The target is a bacterial Rieske 2Fe-2S domain-containing protein.

Target sequence: MGKSRENKRKPPREGRTITVGRAESVPVGRGATVKMKDGSEIALFNVGGQFHAIENFCPHKGYPIADSRLYGNIVECEHHGWRFDVRNGECYTKAGCSLERFDVAIEDGWIRITI

Starting antibody Fv, with heavy (HC) and light (LC) chains each numbered sequentially: VH: QVQLQQSGAELVRAGSSVKMSCKASGYDFTEHYMNWVKQRPGQGLEWIGYIFPGSGSISYNEKFKGKTTLTVDRSSSTAYMQLRSLTSEDAAVYFCARLPYGLYIKTKGNTYSWGQGTTLTVSS VL: DIQMTQTTSSLSASLGDRVTISCRASQDLDVPFNWYQQKPDGTVKLLIYYDDDLESGVPSRFSGSGSGTDYSLTISNLEHEDIATYFCQQSDESQITFGGGTKLEIK

All structures here are computed, and every effect is a prediction drawn from their interfaces rather than a measurement.

Trial 1 makes HC E31V/L103A, and the predicted effect is strongly negative. In the starting design, HC Glu31 forms a salt bridge with target Arg30, and HC Leu103 in CDR-H3 rests against target Trp110. The variant cannot be placed reliably, so its contacts are unknown. Valine has no charge and alanine has little reach, so either swap could be responsible. The starting design is kept.

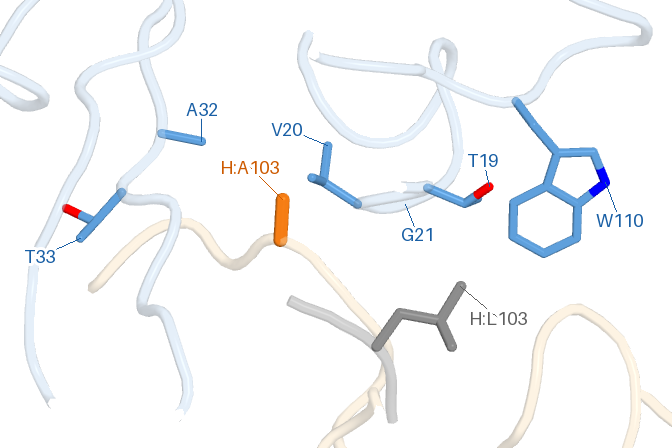
HC L103A is overlaid on the earlier pose, with the old side chain gray, the new one orange, and target residues including Thr19, Val20 and Trp110 blue. The close-ups each come from a single predicted structure, whose polar contacts are dashed; the text follows the consensus of the predictions, so the two can differ.

Trial 2 pairs HC T107F with LC P32F, which is expected to help. HC Thr107 in CDR-H3 has no stable partner, whereas phenylalanine reaches target Ser25. In CDR-L1, LC Pro32 only grazes target Lys37, while its replacement lies against both Lys35 and Lys37. Lysine has a long hydrocarbon stem beneath its charge, which makes a good surface for a ring. Added packing probably explains the gain, and both swaps are carried forward.

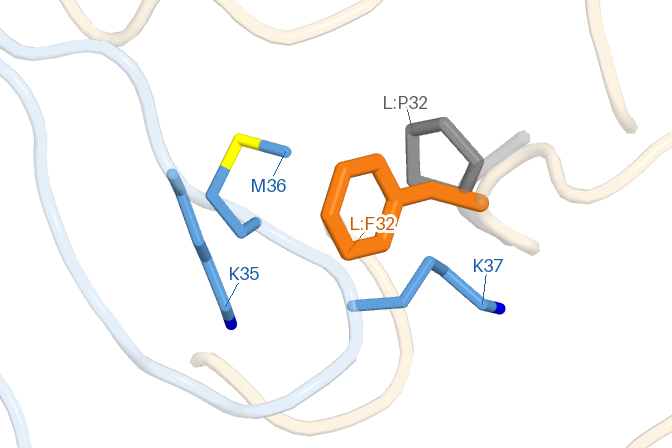
LC P32F is shown with target Lys35, Met36 and Lys37.

In trial 3, HC S57T and LC V31T have a positive predicted effect. Threonine at HC 57 in CDR-H2 preserves serine's hydrogen bond to target Glu24 and also packs against that residue, plausibly through its extra methyl group. LC 31 makes a backbone hydrogen bond to target Lys37 with either side chain. The visible gain is on the HC, though the pairing leaves the credit uncertain. Both swaps join the best design so far.

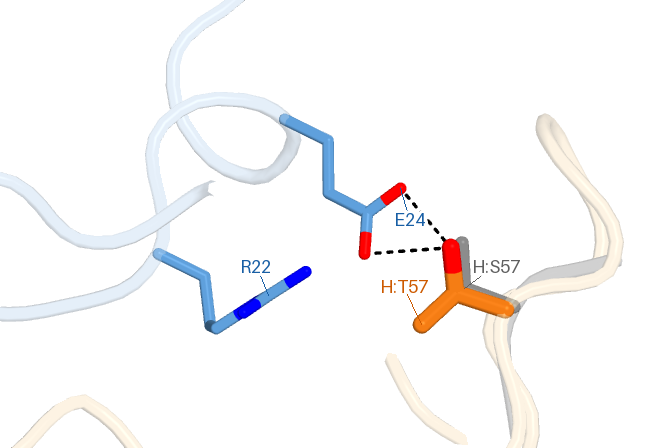
HC S57T appears beside target Arg22 and Glu24.

Trial 4 combines HC I58K with LC T31V/F32L/E93P and is expected to hurt badly. LC Glu93 in CDR-L3 hydrogen-bonds to target Thr19, packs against Thr19 and Trp110, and forms a salt bridge with Arg112. Proline retains only the Trp110 contact. LC Leu32 misses target Met36, which phenylalanine reaches in the best design so far. LC 31 keeps its backbone bond, and HC 58 has no lasting contact either way. The pose also shifts, and HC Tyr33 loses its hydrogen bonds to target Arg22 and Glu24. These polar losses probably contribute, and the swaps are dropped.

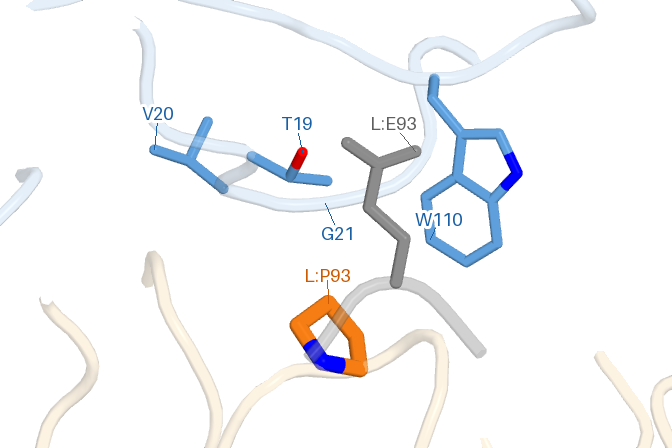
LC E93P is drawn near target Thr19 and Trp110, with the old binder overlaid on the new pose.

For trial 5, HC T57Y with LC Y50E/D53Q/E93I, the predicted effect is negative. HC Tyr57 leans on target Arg22 but gives up Glu24, and HC Tyr33 again loses its hydrogen bonds. LC Glu50 gains a salt bridge to target Lys35 in place of tyrosine's packing and hydrogen bond, while LC Gln53 surrenders a bridge to the same lysine. LC Ile93 still covers target Thr19 and Trp110 but cannot supply glutamate's polar bonds, suggesting that packing alone is insufficient there. Nothing is carried forward.

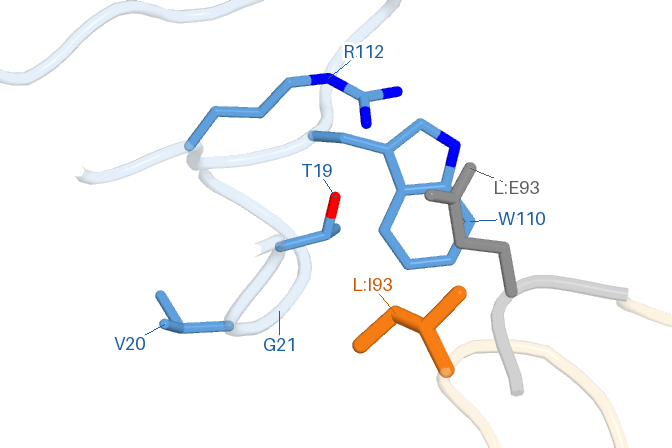
LC E93I is shown with target Thr19, Trp110 and Arg112.

Trial 6, HC Y104L with LC F33I, leaves the prediction about level. HC Leu104 keeps the backbone hydrogen bonds to target Val20 and Lys35 and still touches Val20, but trades Ile18 and Met36 for Val34. Because those bonds use the main chain, the side chain may have some freedom. LC 33 makes no persistent contact in either form. Elsewhere, HC Leu103 gains packing, while the salt bridges from HC Glu31 to target Arg30 and LC Asp30 to target Arg16 disappear. The best design so far stands.

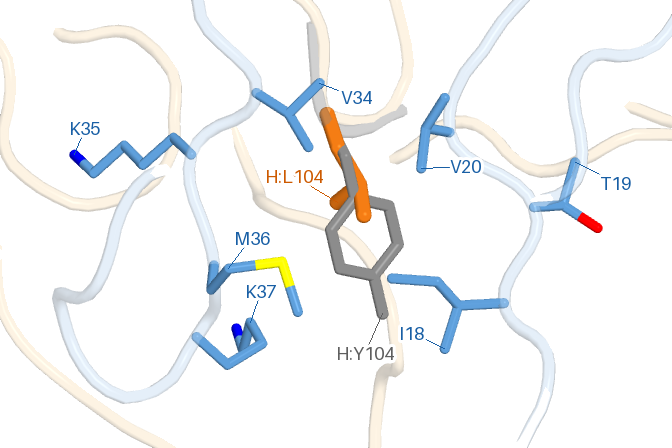
HC Y104L sits among target Ile18, Val20, Val34 and Met36.

Trial 7 pairs HC Y104L/N110S, with essentially no predicted change. Leucine makes the same contacts as in trial 6, HC 110 engages nothing consistently, and HC Lys106 loses its packing against target Lys35. A second neutral result supports the idea that HC 104 does not need a ring. Neither swap is adopted.

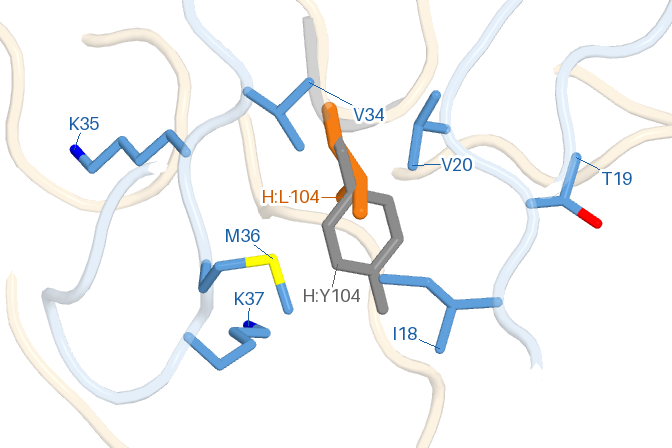
HC Y104L is seen with target Val20, Val34 and Lys35.

Trial 8 makes HC F107Y and LC F32P, and the predicted effect is sharply negative. In the best design so far, HC Phe107 nestles against target Ser25, Val26 and Ala32. Tyrosine holds none of these contacts, perhaps because its hydroxyl is hard to accommodate on that largely nonpolar patch. LC Pro32 abandons target Lys35 and Met36 and merely brushes Lys37. Both gains in packing from trial 2 vanish together, so their separate costs are unknown. The phenylalanines stay.

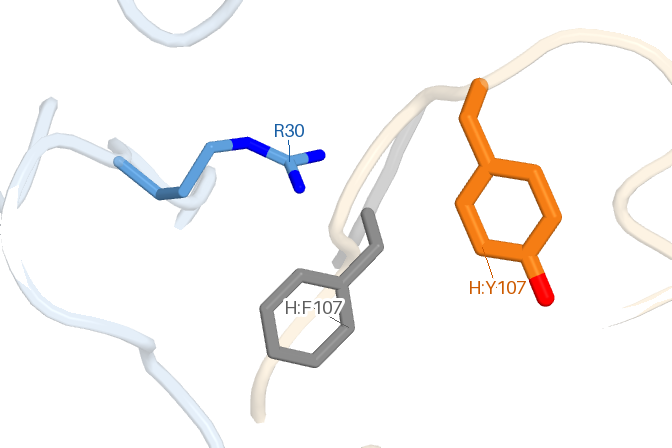
HC F107Y is drawn with target Arg30, with the old binder overlaid on the new pose.

The swaps of trial 9, HC L103I/K106V, are expected to hurt. HC Ile103 keeps target Trp110 but loses Thr19. HC Val106 preserves both the backbone bond to target Thr33 and the packing against Lys35. Farther away, HC Tyr33 and LC Tyr50 lose hydrogen bonds to target Arg22 and Lys35, respectively, and LC Phe32 slips off Met36. Both new side chains branch close to the backbone, which might alter how CDR-H3 settles. They are discarded.

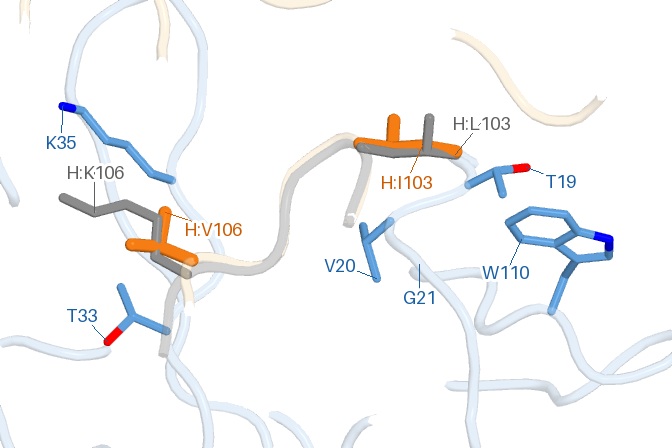
HC L103I/K106V is shown with target Thr19, Thr33, Lys35 and Trp110.

Trial 10 brings HC T57S and LC F32L, for a negative predicted effect. HC Ser57 still hydrogen-bonds to target Glu24 but no longer packs against it. LC Leu32 touches target Lys35 and Lys37 without reaching Met36, and LC Tyr50 loses its packing on Lys35. The smaller residues seem to cover the target less completely, and neither is kept.

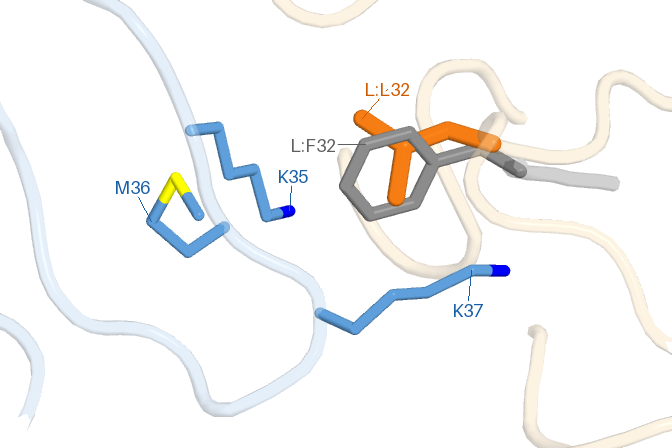
LC F32L appears with target Lys35, Met36 and Lys37.

In trial 11, HC K108D with LC D52Y is expected to hurt. HC Lys108 lies against target Asp67, and LC Asp52 in CDR-L2 forms a salt bridge with target Lys35. Neither replacement finds a stable partner. An aspartate near the target's aspartate may be repelled, and tyrosine cannot pair charges with lysine. Other contacts with target Arg22 and Lys35 also fall away, so the cost may be distributed. The best design so far is unchanged.

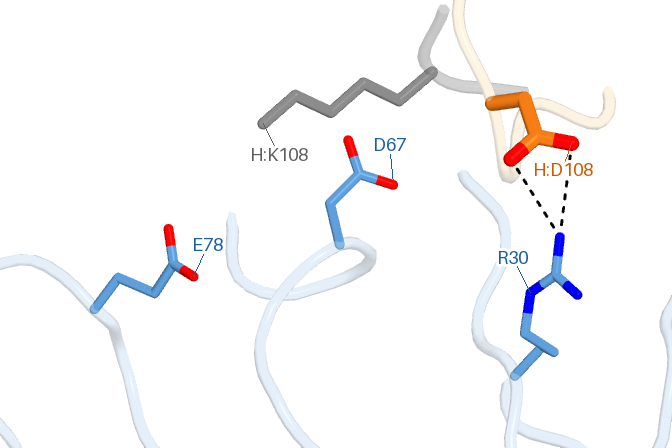
HC K108D is shown with target Arg30, Asp67 and Glu78.

Trial 12 makes HC F52R/K106N, with a large negative predicted effect. HC Phe52 in CDR-H2 covers target Glu24 and Ser25. Arginine stays against Glu24 and hydrogen-bonds to its backbone, but leaves Ser25. HC Asn106 retains the main-chain bond to target Thr33 while losing the packing against Lys35, and the HC Glu31 salt bridge also goes. Burying more polar groups may be costly, although these modest contact changes do not fully explain the size of the drop. Both swaps are set aside.

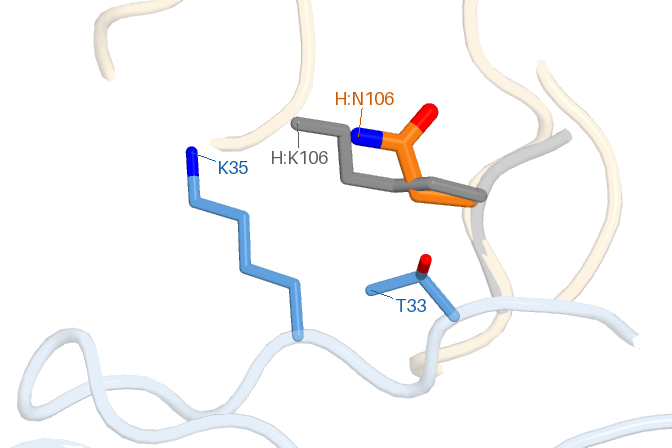
HC K106N is drawn beside target Thr33 and Lys35.

Trial 13, HC Y101G with LC D51F, is expected to hurt considerably. Glycine removes the contact between HC Tyr101 and target Arg22 and may loosen CDR-H3. LC Phe51 touches target Lys37 but cannot replace aspartate's salt bridge to it. The backbone hydrogen bond to that lysine also moves from LC Thr31 to LC Leu29. Depriving Lys37 of its charge partner is a plausible cause, though it is not isolated here. The variant is dropped.

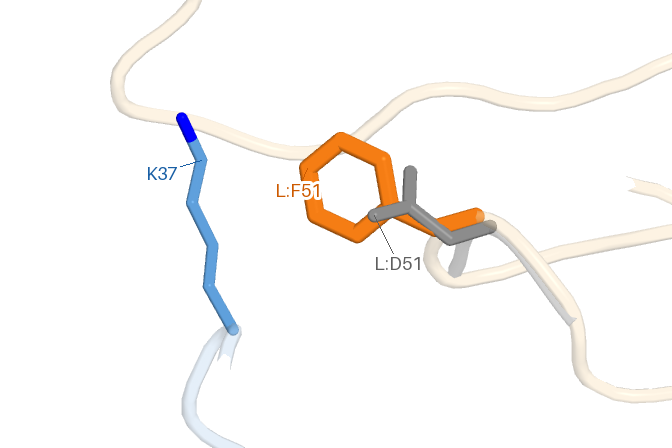
LC D51F is shown next to target Lys37.

Trial 14 combines HC Y101D/Y104L with LC E55Y/Q95L, and the predicted effect is positive. HC Asp101 also lacks the contact with target Arg22, suggesting that this loss alone does not account for trial 13. HC Leu104 keeps its backbone bonds and its packing on target Val20, while HC Leu103 gains Val20 and Gly21. Neither LC position has a lasting contact before or after. HC Glu31 and LC Asp52 lose their salt bridges, and LC Tyr50 its hydrogen bond. The contacts do not readily explain the improvement, and all four swaps are retained.

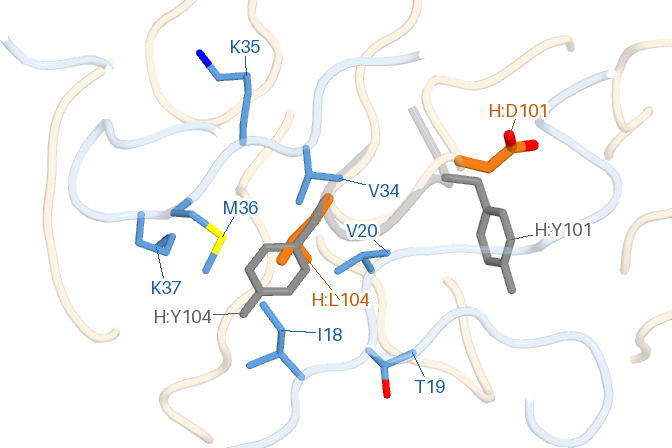
HC Y101D/Y104L is shown with target residues including Ile18, Val20, Lys35 and Met36.

The overall best design comes from trial 14. It carries HC S57T/Y101D/Y104L/T107F and LC V31T/P32F/E55Y/Q95L, has a confidently modelled interface, and is predicted to be far better than the start.

Its sequence: VH: QVQLQQSGAELVRAGSSVKMSCKASGYDFTEHYMNWVKQRPGQGLEWIGYIFPGSGTISYNEKFKGKTTLTVDRSSSTAYMQLRSLTSEDAAVYFCARLPDGLLIKFKGNTYSWGQGTTLTVSS VL: DIQMTQTTSSLSASLGDRVTISCRASQDLDTFFNWYQQKPDGTVKLLIYYDDDLYSGVPSRFSGSGSGTDYSLTISNLEHEDIATYFCQQSDESLITFGGGTKLEIK

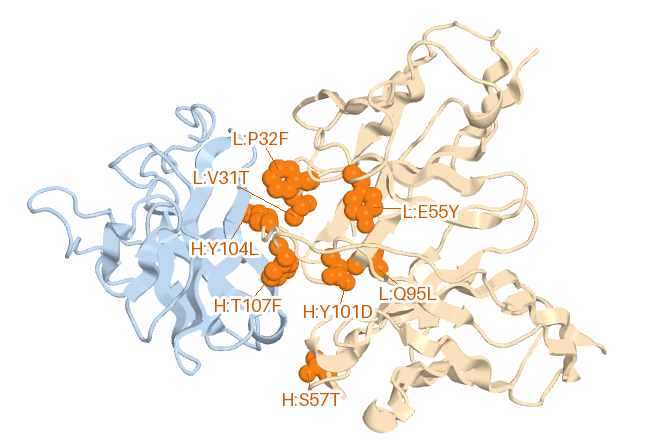
The whole final complex shows the target in pale blue, the binder in pale orange, and side chains that differ from the start as orange spheres.

Against this target, the predictions favor a CDR-H3 whose backbone at HC 104 to 106 bonds to target Val20, Thr33 and Lys35. HC 104 accepts tyrosine or leucine, while the preferred designs keep leucine at HC 103 and lysine at HC 106 and 108. Around this core, they favor phenylalanine at HC 107, against target Ser25, Val26 and Ala32, and at LC 32, across target Lys35 to Lys37.

The target's charged residues appear to want both packing and polar partners. HC Tyr33, Ser55 and Thr57 offer hydroxyls to target Glu24, with HC Phe52 alongside. Acidic side chains at LC 30, 51, 53 and 93 meet target Arg16, Lys37, Lys35 and Arg112, respectively.

The predictions disfavor variants that make LC 51 or 93 nonpolar, shrink LC 32 or HC 103, add a hydroxyl at HC 107, put arginine at HC 52, or reverse the charge at HC 108. Because each of these swaps comes with others, the lesson for any single position remains an inference.